# A two-helix minibinder against a putative Ulp1 protease from Trifolieae

A tryptophan in a short helix near the N terminus marked the binding site on the target, a putative Ulp1 protease family catalytic domain-containing protein from Trifolieae. The starting binder had 64 residues and two helices. All structures were predicted, and each effect came from comparing modelled interfaces, with nothing measured.

Target sequence: MINAWFNCLNWSQPNERMTRLVTPFINYVDLQRPDALNITNPVACKRFIERLKKFKYMDWKAIDPTCLEDIMTPALIGDPGFHYVCFVVNLKSQKFQFLNSLKGETLNMKNGEATVYKKMFDVWLKEVEAFVTELYKKRKITMPFQFSTFKWETPKMPNQCDKDSCEVFCMKFLAEWDGGNTEMESFKD

Starting binder: GKYKRFLRYPLRIFEKFEGFLKKELKELRKKSKNGKKSPKEEFFEEFEEDVQRAIKSVKKLLKR

Modelled complex:
């Protein structure tokens, strides 16, 4: 479901007016690379573009970075993968946002350090930062923010009460996240 | 269930994209030479398969 969903969400926006870029999911395998955080910006940008290859129809060069409000990805947590979360780079509010449907004890962010999904977020973040910087560079536009000043945030999200629904919650997050302007409502039923 | 009203929205979107992809693949197959698939055709086949699998999964969840 999640693979079809992010493709549908991206296809629904013209690239030149895209406000949200949803990237293909990342998994624990990216953490097993010994050089994942020590790569150069050109290499990180190339890796991000390779992830976008699932959107072979997408002309990523047509994306106007001044229209982008955020970049989101589903992330499959664990080895083996057992839980979907969403990572968000919010360019409009200048925040890194972690969206999680599980209550506390299984997947806690502890001040944004030394957790497994924080490490995954950092790998993906390196790629996103390089890509956004390249988009601004190619258009000869000064980037109006610095990623080093962005704040980390774990917004309050609807919680799942079972073990099987994380994919459905992640689909809801990708579709309904408003940047954190309002608290996201739980499922109505 | 808890998710049934939400799931009808992605189901509608998946069904719309299935119809779109079937139409696009029909046009791309008309342009194929000697049975060679273009990269766009290969991607749309993968996307259609993902969408069809997603429709099946959502319908299964809606029956629970």
């Amino acid at each position: 479901m999640i693979n079809a969903w992010f493709n549908c969400l991206n296809w629904s926006q013209p690239n030149e007016r895209m406000t949200r870029l949803v990237t293909p999911f990342i998994n624990y395998v990216d953490l097993q690379r010994p050089d994942a955080l020590n790569i150069t910006n050109p290499v990180a940008c190339k890796r991000f573009i390779e992830r976008l290859k699932k959107f072979k129809y997408m002309d990523w060069k047509a994306i106007d970075p001044t229209c982008l409000e955020d970049i989101m990805t589903p992330a499959l947590i664990g080895d083996p993968g057992f839980h979907y979360v969403c990572f968000v780079v919010n360019l409009k509010s200048q925040k890194f946002q972690f969206l999680n449907s599980l209550k506390g004890e299984t997947l806690n962010m502890k001040n944004g350090e030394a957790t497994v999904y924080k490490k995954m977020f950092d790998v993906w973040l390196k790629e996103v930062e390089a890509f956004v910087t390249e988009l601004y560079k190619k258009r000869k536009i000064t980037m109006p923010f610095q990623f080093s000043t962005f704040k980390w945030e774990t917004p309050k999200m609807p919680n799942q009460c079972d073990k099987d629904s994380c994919e459905v919650f992640c689909m809801k997050f990708l579709a309904e996240w408003d940047g954190g302007n309002t608290e996201m409502e739980s499922f109505k039923d | 269930g808890k998710y049934k009203r939400f799931l009808r929205y992605p189901l509608r979107i998946f069904e719309k994209f299935e119809g779109f992809l079937k139409k696009e693949l029909k046009e791309l197959r008309k342009k194929s030479k000697n049975g060679k698939k273009s990269p766009k055709e290969e991607f749309f086949e993968e996307f259609e398969e993902d969408v069809q699998r997603a429709i099946k999964s959502v319908k299964k969840l809606l029956k629970r």

Each round made changes to the binder in the parent, the best design up to that point.

## The Lys56 loop and the Trp5 surface of the target

Round 1 combined p.Ile13Met and p.Phe43Glu for a predicted gain, and became the parent. On binder helix 2, Phe43 had lain against target Phe55, Lys56 and Tyr57, whereas Glu43 formed a salt bridge with Lys56. On helix 1, Met13 kept target Trp5 but left Cys8. Charge pairing was a plausible cause, although neither change was tested alone.

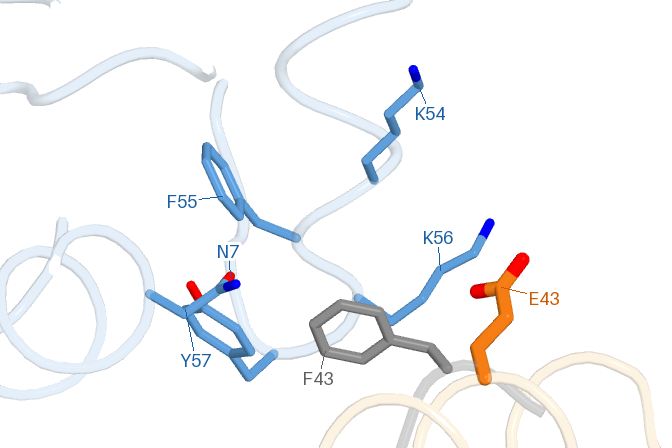
The change p.Phe43Glu near target Lys56 and Tyr57, with the old side chain gray, the new one orange and target residues blue. Each close-up shows one of several predicted models, with close polar atoms joined by dashes; the discussion ignores those that don't recur across predictions.

In round 2, p.Lys4Arg and p.Glu43Asp made no appreciable predicted difference. The shorter acid preserved the salt bridge to target Lys56, and Arg4 gave up only a marginal contact with target Asp189.

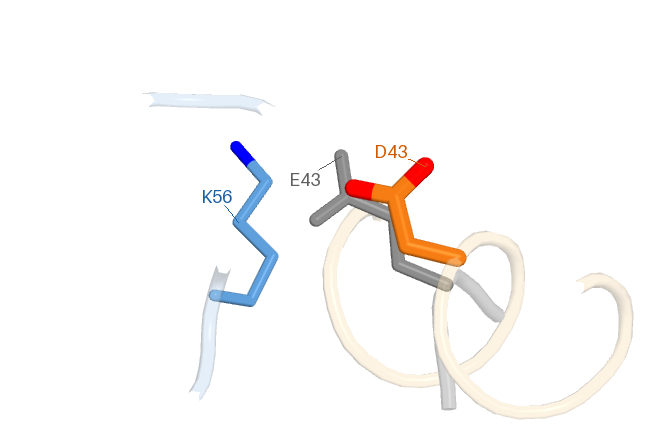
The change p.Glu43Asp beside target Lys56.

Round 3 introduced p.Pro10Val and p.Phe14Leu, a predicted gain that was carried forward. Both helix 1 positions kept their target partners: Trp5 and Met171 for Val10, and Ala4, Trp5 and Cys8 for Leu14. Removing proline may have regularized the helix. Binder Lys2 also acquired a salt bridge to target Glu185, while binder Tyr3 lost its hydrogen bond to Ser165.

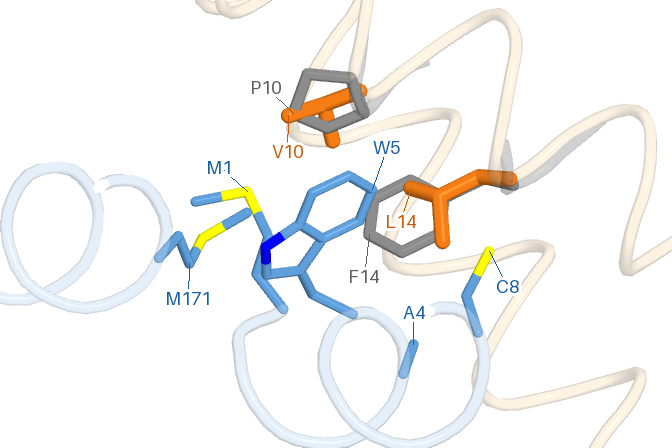
The changes p.Phe14Leu and p.Pro10Val with target Ala4, Trp5, Cys8 and Met171.

Round 4, with p.Leu14Tyr and p.Phe44Val, gave a predicted loss. Tyr14 added backbone hydrogen bonds to target Met1 and Trp5 and reached Met171, and Val44 still touched target Tyr57. The contacts did not explain the decline.

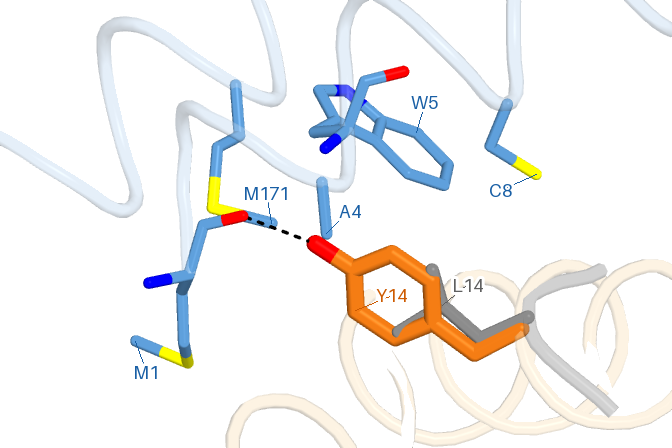
The change p.Leu14Tyr among target Met1, Ala4, Trp5, Cys8 and Met171.

The changes p.Val10Ala and p.Arg12Glu left the prediction essentially level in round 5. Ala10 retained target Trp5 but no longer reached Met171, suggesting that this contact was dispensable. Position 12 stayed clear of the target with either charge.

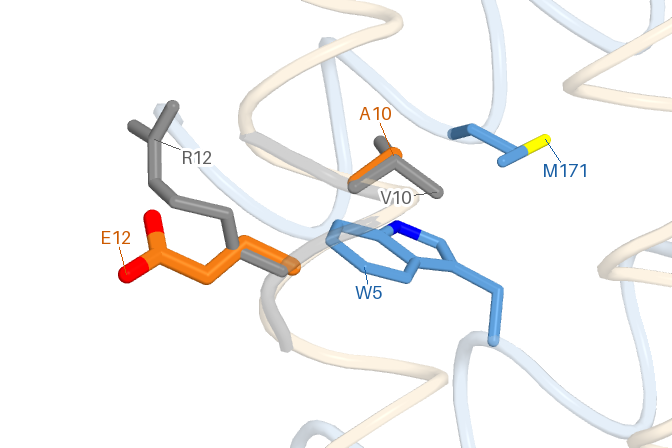
The changes p.Val10Ala and p.Arg12Glu, shown with target Trp5 and Met171.

## The two ends of the target chain

Round 6 paired p.Lys2Leu with p.Met13Glu and was predicted to be neutral. Leu2 gave up the salt bridge to target Glu185 and the hydrogen bond to the Lys188 backbone, but kept Phe187 and its own backbone bond to Asp189. Glu13 touched only target Trp5. The lysine's side-chain bonds appeared to contribute little, perhaps because they competed with water.

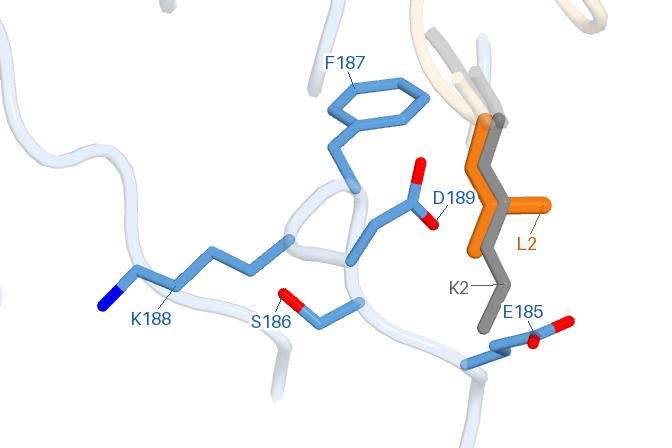
The change p.Lys2Leu beside target residues Glu185 to Asp189.

In round 7, p.Tyr9Glu, p.Val10Ile, p.Glu43Asp and p.Val51Ala produced a predicted loss. Tyr9 had rested on target Trp5, but Glu9 made no lasting contact. The other three positions kept their partners, making the missing aromatic contact the likeliest cause.

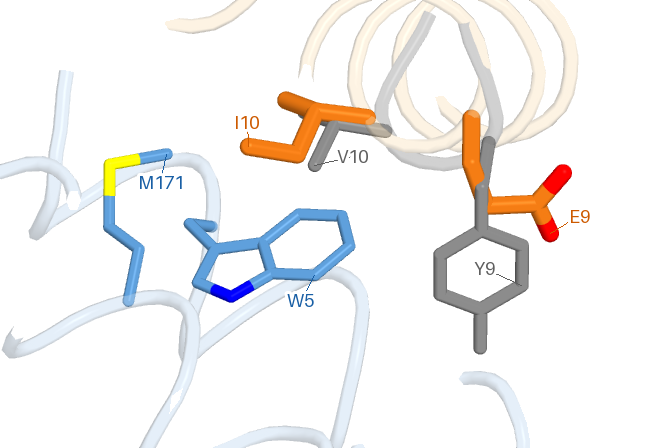
The changes p.Val10Ile and p.Tyr9Glu near target Trp5 and Met171.

Round 8 brought together p.Val10Ala, p.Met13Ile, p.Leu14Phe and p.Leu28Phe, with a large predicted loss. Ala10 lost target Met171 while Phe14 gained it, Ile13 kept Trp5 and Cys8, and Phe28 lay away from the target. These small shifts did not account for the result, although a ring at position 14 may have fitted less well than leucine.

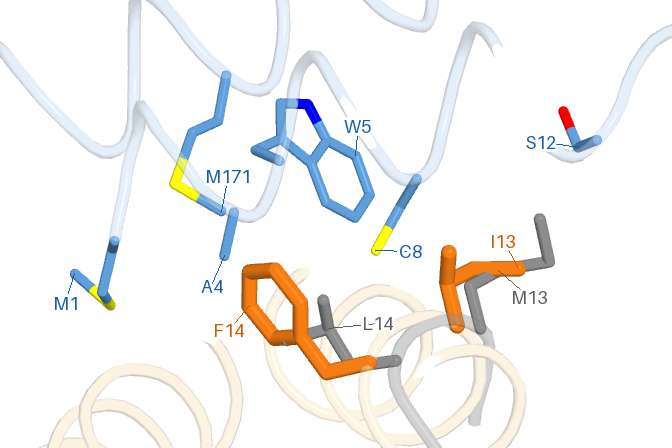
The changes p.Leu14Phe and p.Met13Ile with target Ala4, Trp5, Cys8 and Met171.

## The target surfaces around Phe187 and Trp11

Round 9 tested p.Phe6Tyr and p.Phe17Ile, and the predicted loss was large. In the parent, Phe6 sat among target Val168, Met171, Lys172 and Phe187, while Phe17 covered Asn7, Cys8, Trp11 and Tyr57. The variant could not be placed reliably on the target. A hydroxyl in a largely nonpolar pocket, or a β-branched residue replacing a broad ring, could have been responsible.

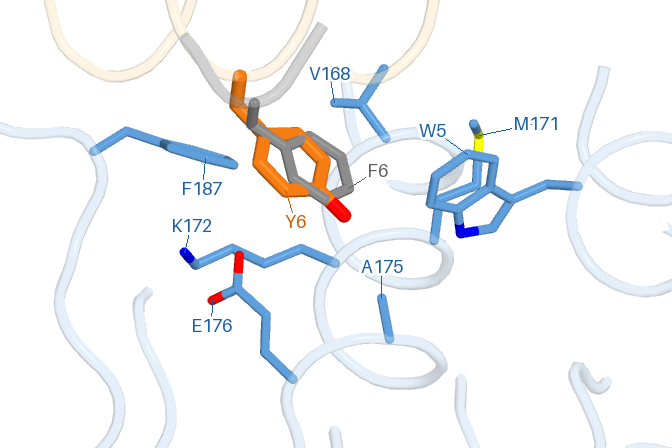
The change p.Phe6Tyr near target Val168, Met171, Lys172 and Phe187.

In round 10, p.Phe47Tyr and p.Val51Tyr led to a large predicted loss. Both helix 2 tyrosines hydrogen-bonded to target Asn7, and Tyr51 also bonded to the backbone of Ala4, which valine had only grazed. However, Tyr47 left target Phe55 and Tyr57, and binder Met13, Leu14 and Phe17 each lost a contact. The bulk at position 51 may have displaced helix 1.

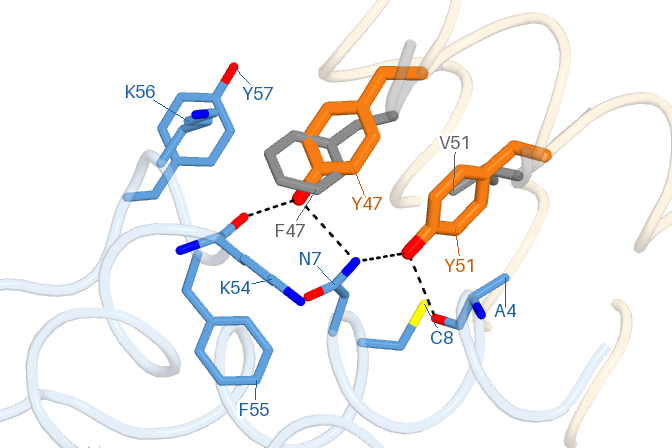
The changes p.Phe47Tyr and p.Val51Tyr with target Ala4, Asn7, Cys8 and Lys56.

Round 11, comprising p.Phe17Leu and p.Glu43Asp, had little predicted effect. Leu17 kept target Cys8 and Trp11 but lost Asn7 and Tyr57, and Asp43 stayed against target Lys56. Nonpolar cover of Cys8 and Trp11 apparently did not require a ring.

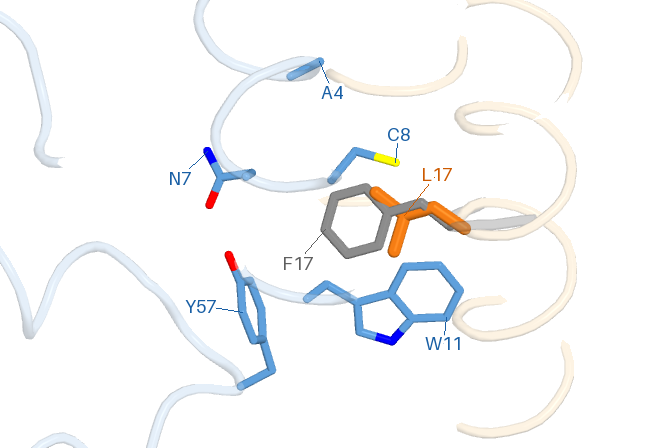
The change p.Phe17Leu near target Asn7, Cys8, Trp11 and Tyr57.

## The target loop around Tyr57 and its neighboring helix

Round 12 combined p.Phe20Tyr, p.Lys23Arg, p.Phe47Tyr and p.Ser57Thr, and its predicted gain made it the parent. Where Phe47 had only lain against the loop, Tyr47 hydrogen-bonded to the backbone of target Lys54 and Lys56. Tyr20 added target Tyr57 to its Trp11 contact, Thr57 met target Met1 more fully, and Arg23 stayed outside the interface. No single change could be credited, but the result pointed to Tyr51, or the pairing of tyrosines, as the difficulty in round 10.

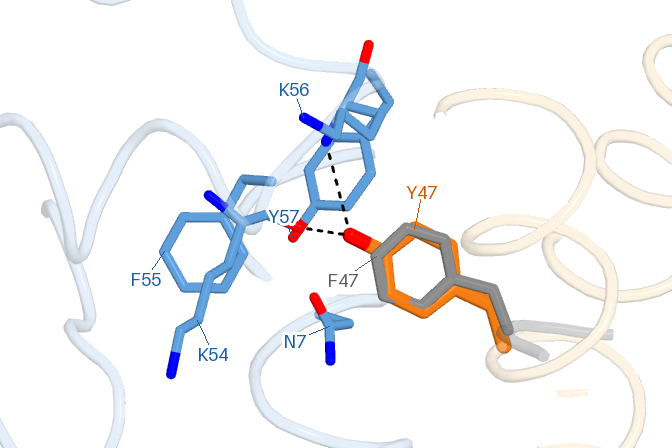
The change p.Phe47Tyr beside target residues Lys54 to Tyr57.

In round 13, p.Met13Gln, p.Lys16Ser, p.Tyr47Met and p.Thr57Ile yielded neither a predicted gain nor a loss. Met47 traded the backbone hydrogen bonds for packing on target Asn7 and kept Tyr57, so those bonds seemed replaceable. Gln13 lost target Cys8, while Ser16 and Ile57 retained target Trp11 and Met1, respectively.

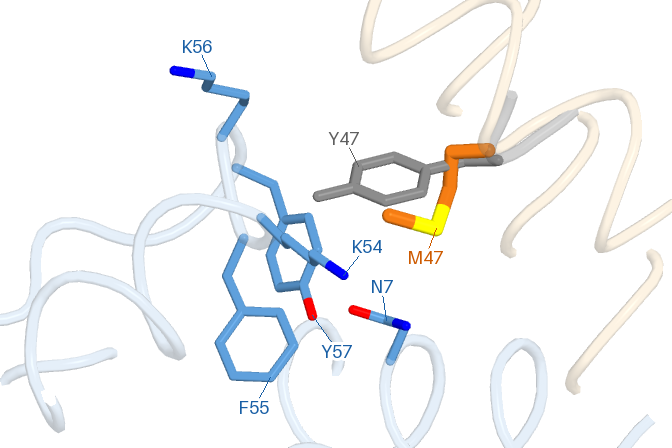
The change p.Tyr47Met with target Asn7, Lys54, Lys56 and Tyr57.

A set of p.Met13Arg, p.Phe17Tyr, p.Glu41His and p.Glu43Met returned a predicted loss in round 14. Arg13 exchanged target Cys8 for a hydrogen bond to Ser12, Tyr17 lost target Tyr57, and position 41 remained out of contact. Met43 touched target Lys56 and Tyr57 but carried no charge to complement the lysine, one of several possible causes.

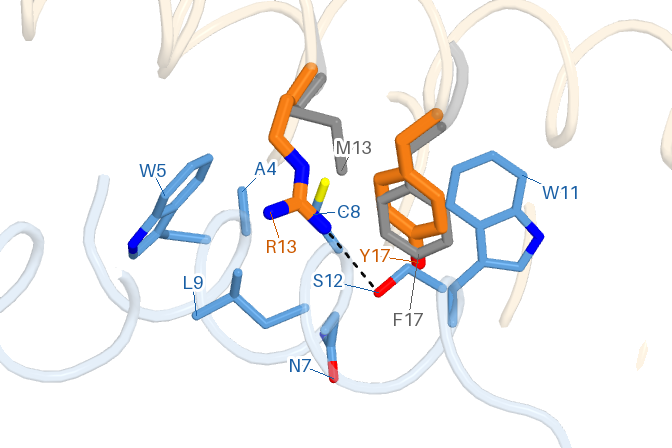
The changes p.Phe17Tyr and p.Met13Arg near target Trp5, Cys8, Trp11 and Ser12.

Round 15 made p.Tyr9Ile and p.Phe44Val, resulting in a predicted loss. Ile9 did not maintain contact with target Trp5. Val44 only brushed target Tyr57, whereas Phe44 had packed against both it and Lys56. Together with rounds 4 and 7, this suggested that one or both positions needed the reach of a ring.

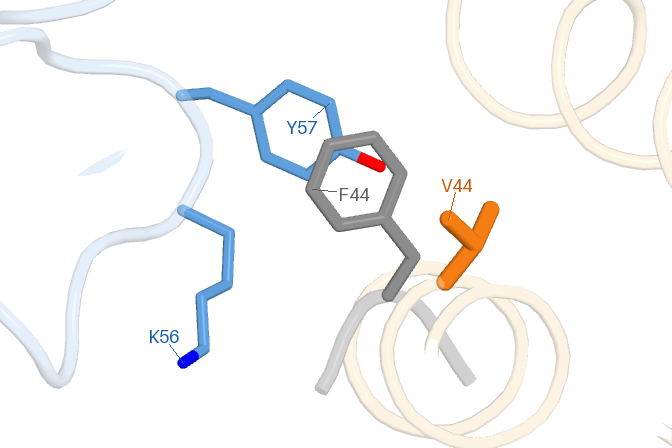
The change p.Phe44Val beside target Lys56 and Tyr57.

With p.Leu14Asn and p.Leu61Lys, round 16 was predicted to match the parent. Asn14 touched target Cys8 in place of Ala4 and Trp5, Lys61 lay against target Met1, and binder Glu43 formed a salt bridge with Lys54. Asparagine resembles leucine in shape, so fit may have mattered more than hydrophobicity at position 14.

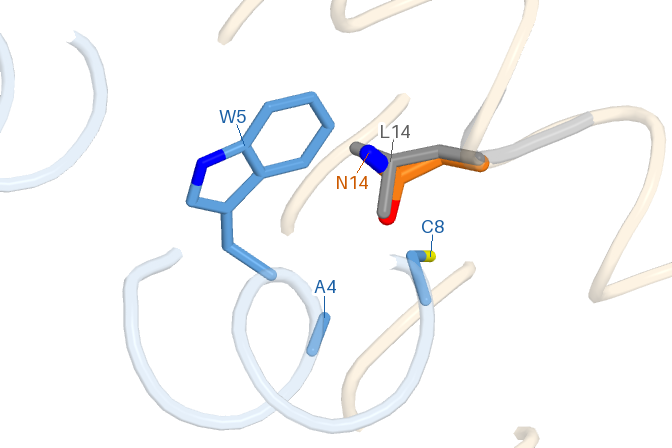
The change p.Leu14Asn with target Ala4, Trp5 and Cys8.

In round 17, p.Leu7Lys and p.Glu43Ile gave a predicted loss. Position 7 remained at the margin of target Val168, but Ile43 left Lys56 and only skimmed Lys53. Binder Lys2 also lost target Glu185 and Phe187. As in round 14, the result was consistent with the lysine-rich loop preferring an acidic partner.

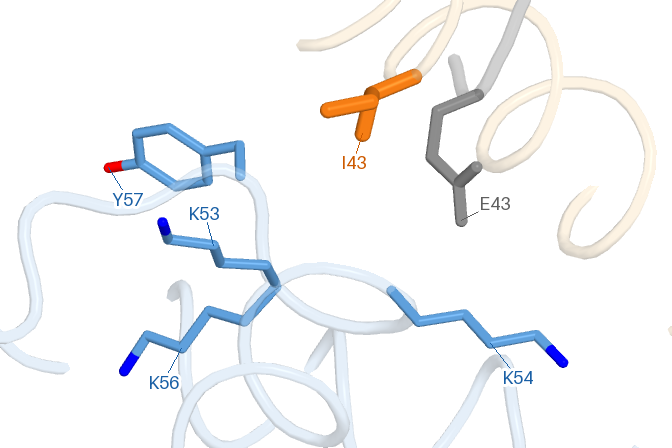
The change p.Glu43Ile near target Lys53, Lys54, Lys56 and Tyr57.

Round 18 introduced p.Leu14Ile and p.Phe17Val, with a large predicted loss. Ile14 made only glancing contact with target Ala4, Trp5 and Cys8, and Val17 kept Cys8 alone of the four partners of Phe17. Binder Tyr47 also lost both backbone hydrogen bonds. The β-branched residues, which suit helices poorly, probably also covered this surface less well, echoing round 9.

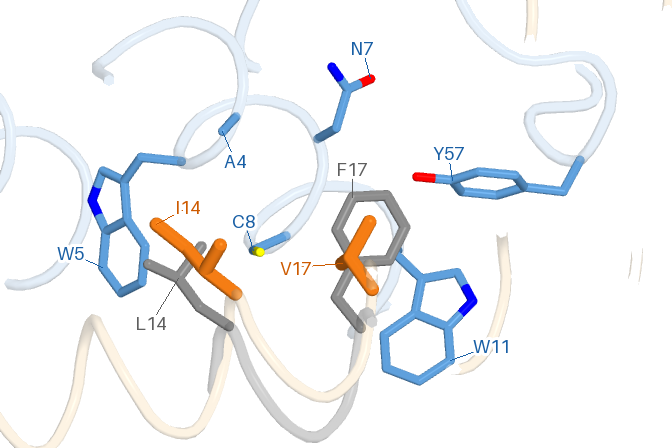
The changes p.Phe17Val and p.Leu14Ile with target Ala4, Trp5, Cys8 and Trp11.

## The interface as a whole

The round 12 design was the best overall, with a confidently modelled interface and a large predicted gain over the start. It carried p.Pro10Val, p.Ile13Met, p.Phe14Leu, p.Phe20Tyr, p.Lys23Arg, p.Phe43Glu, p.Phe47Tyr and p.Ser57Thr.

Final binder: GKYKRFLRYVLRMLEKFEGYLKRELKELRKKSKNGKKSPKEEEFEEYEEDVQRAIKTVKKLLKR

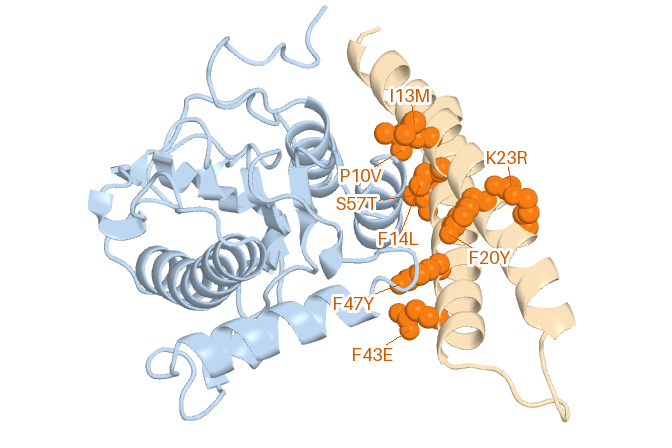
The final complex, with the target pale blue, the binder pale orange and side chains differing from the start as orange spheres.

Because changes always came in groups, the preferences at single positions remained inferences. On binder helix 1, the predictions favored Phe6 in the pocket of target Val168, Met171 and Phe187, and Tyr9 with valine or alanine at position 10 against target Trp5. They favored leucine or the similarly shaped asparagine at 14, and phenylalanine or leucine at 17 over target Cys8 and Trp11, with Tyr20 alongside. On helix 2, they favored an acid at 43 near target Lys56, and Phe44 with tyrosine or methionine at 47 against target Tyr57. Binder positions 2, 12, 13 and 16 appeared more permissive.

The predictions argued against rings or isoleucine at binder position 14, β-branched residues at 17, nonpolar residues at 43 and bulk at 51, and against removing the rings at 9 and 44. Extra hydrogen bonds alone did not reliably bring a predicted gain.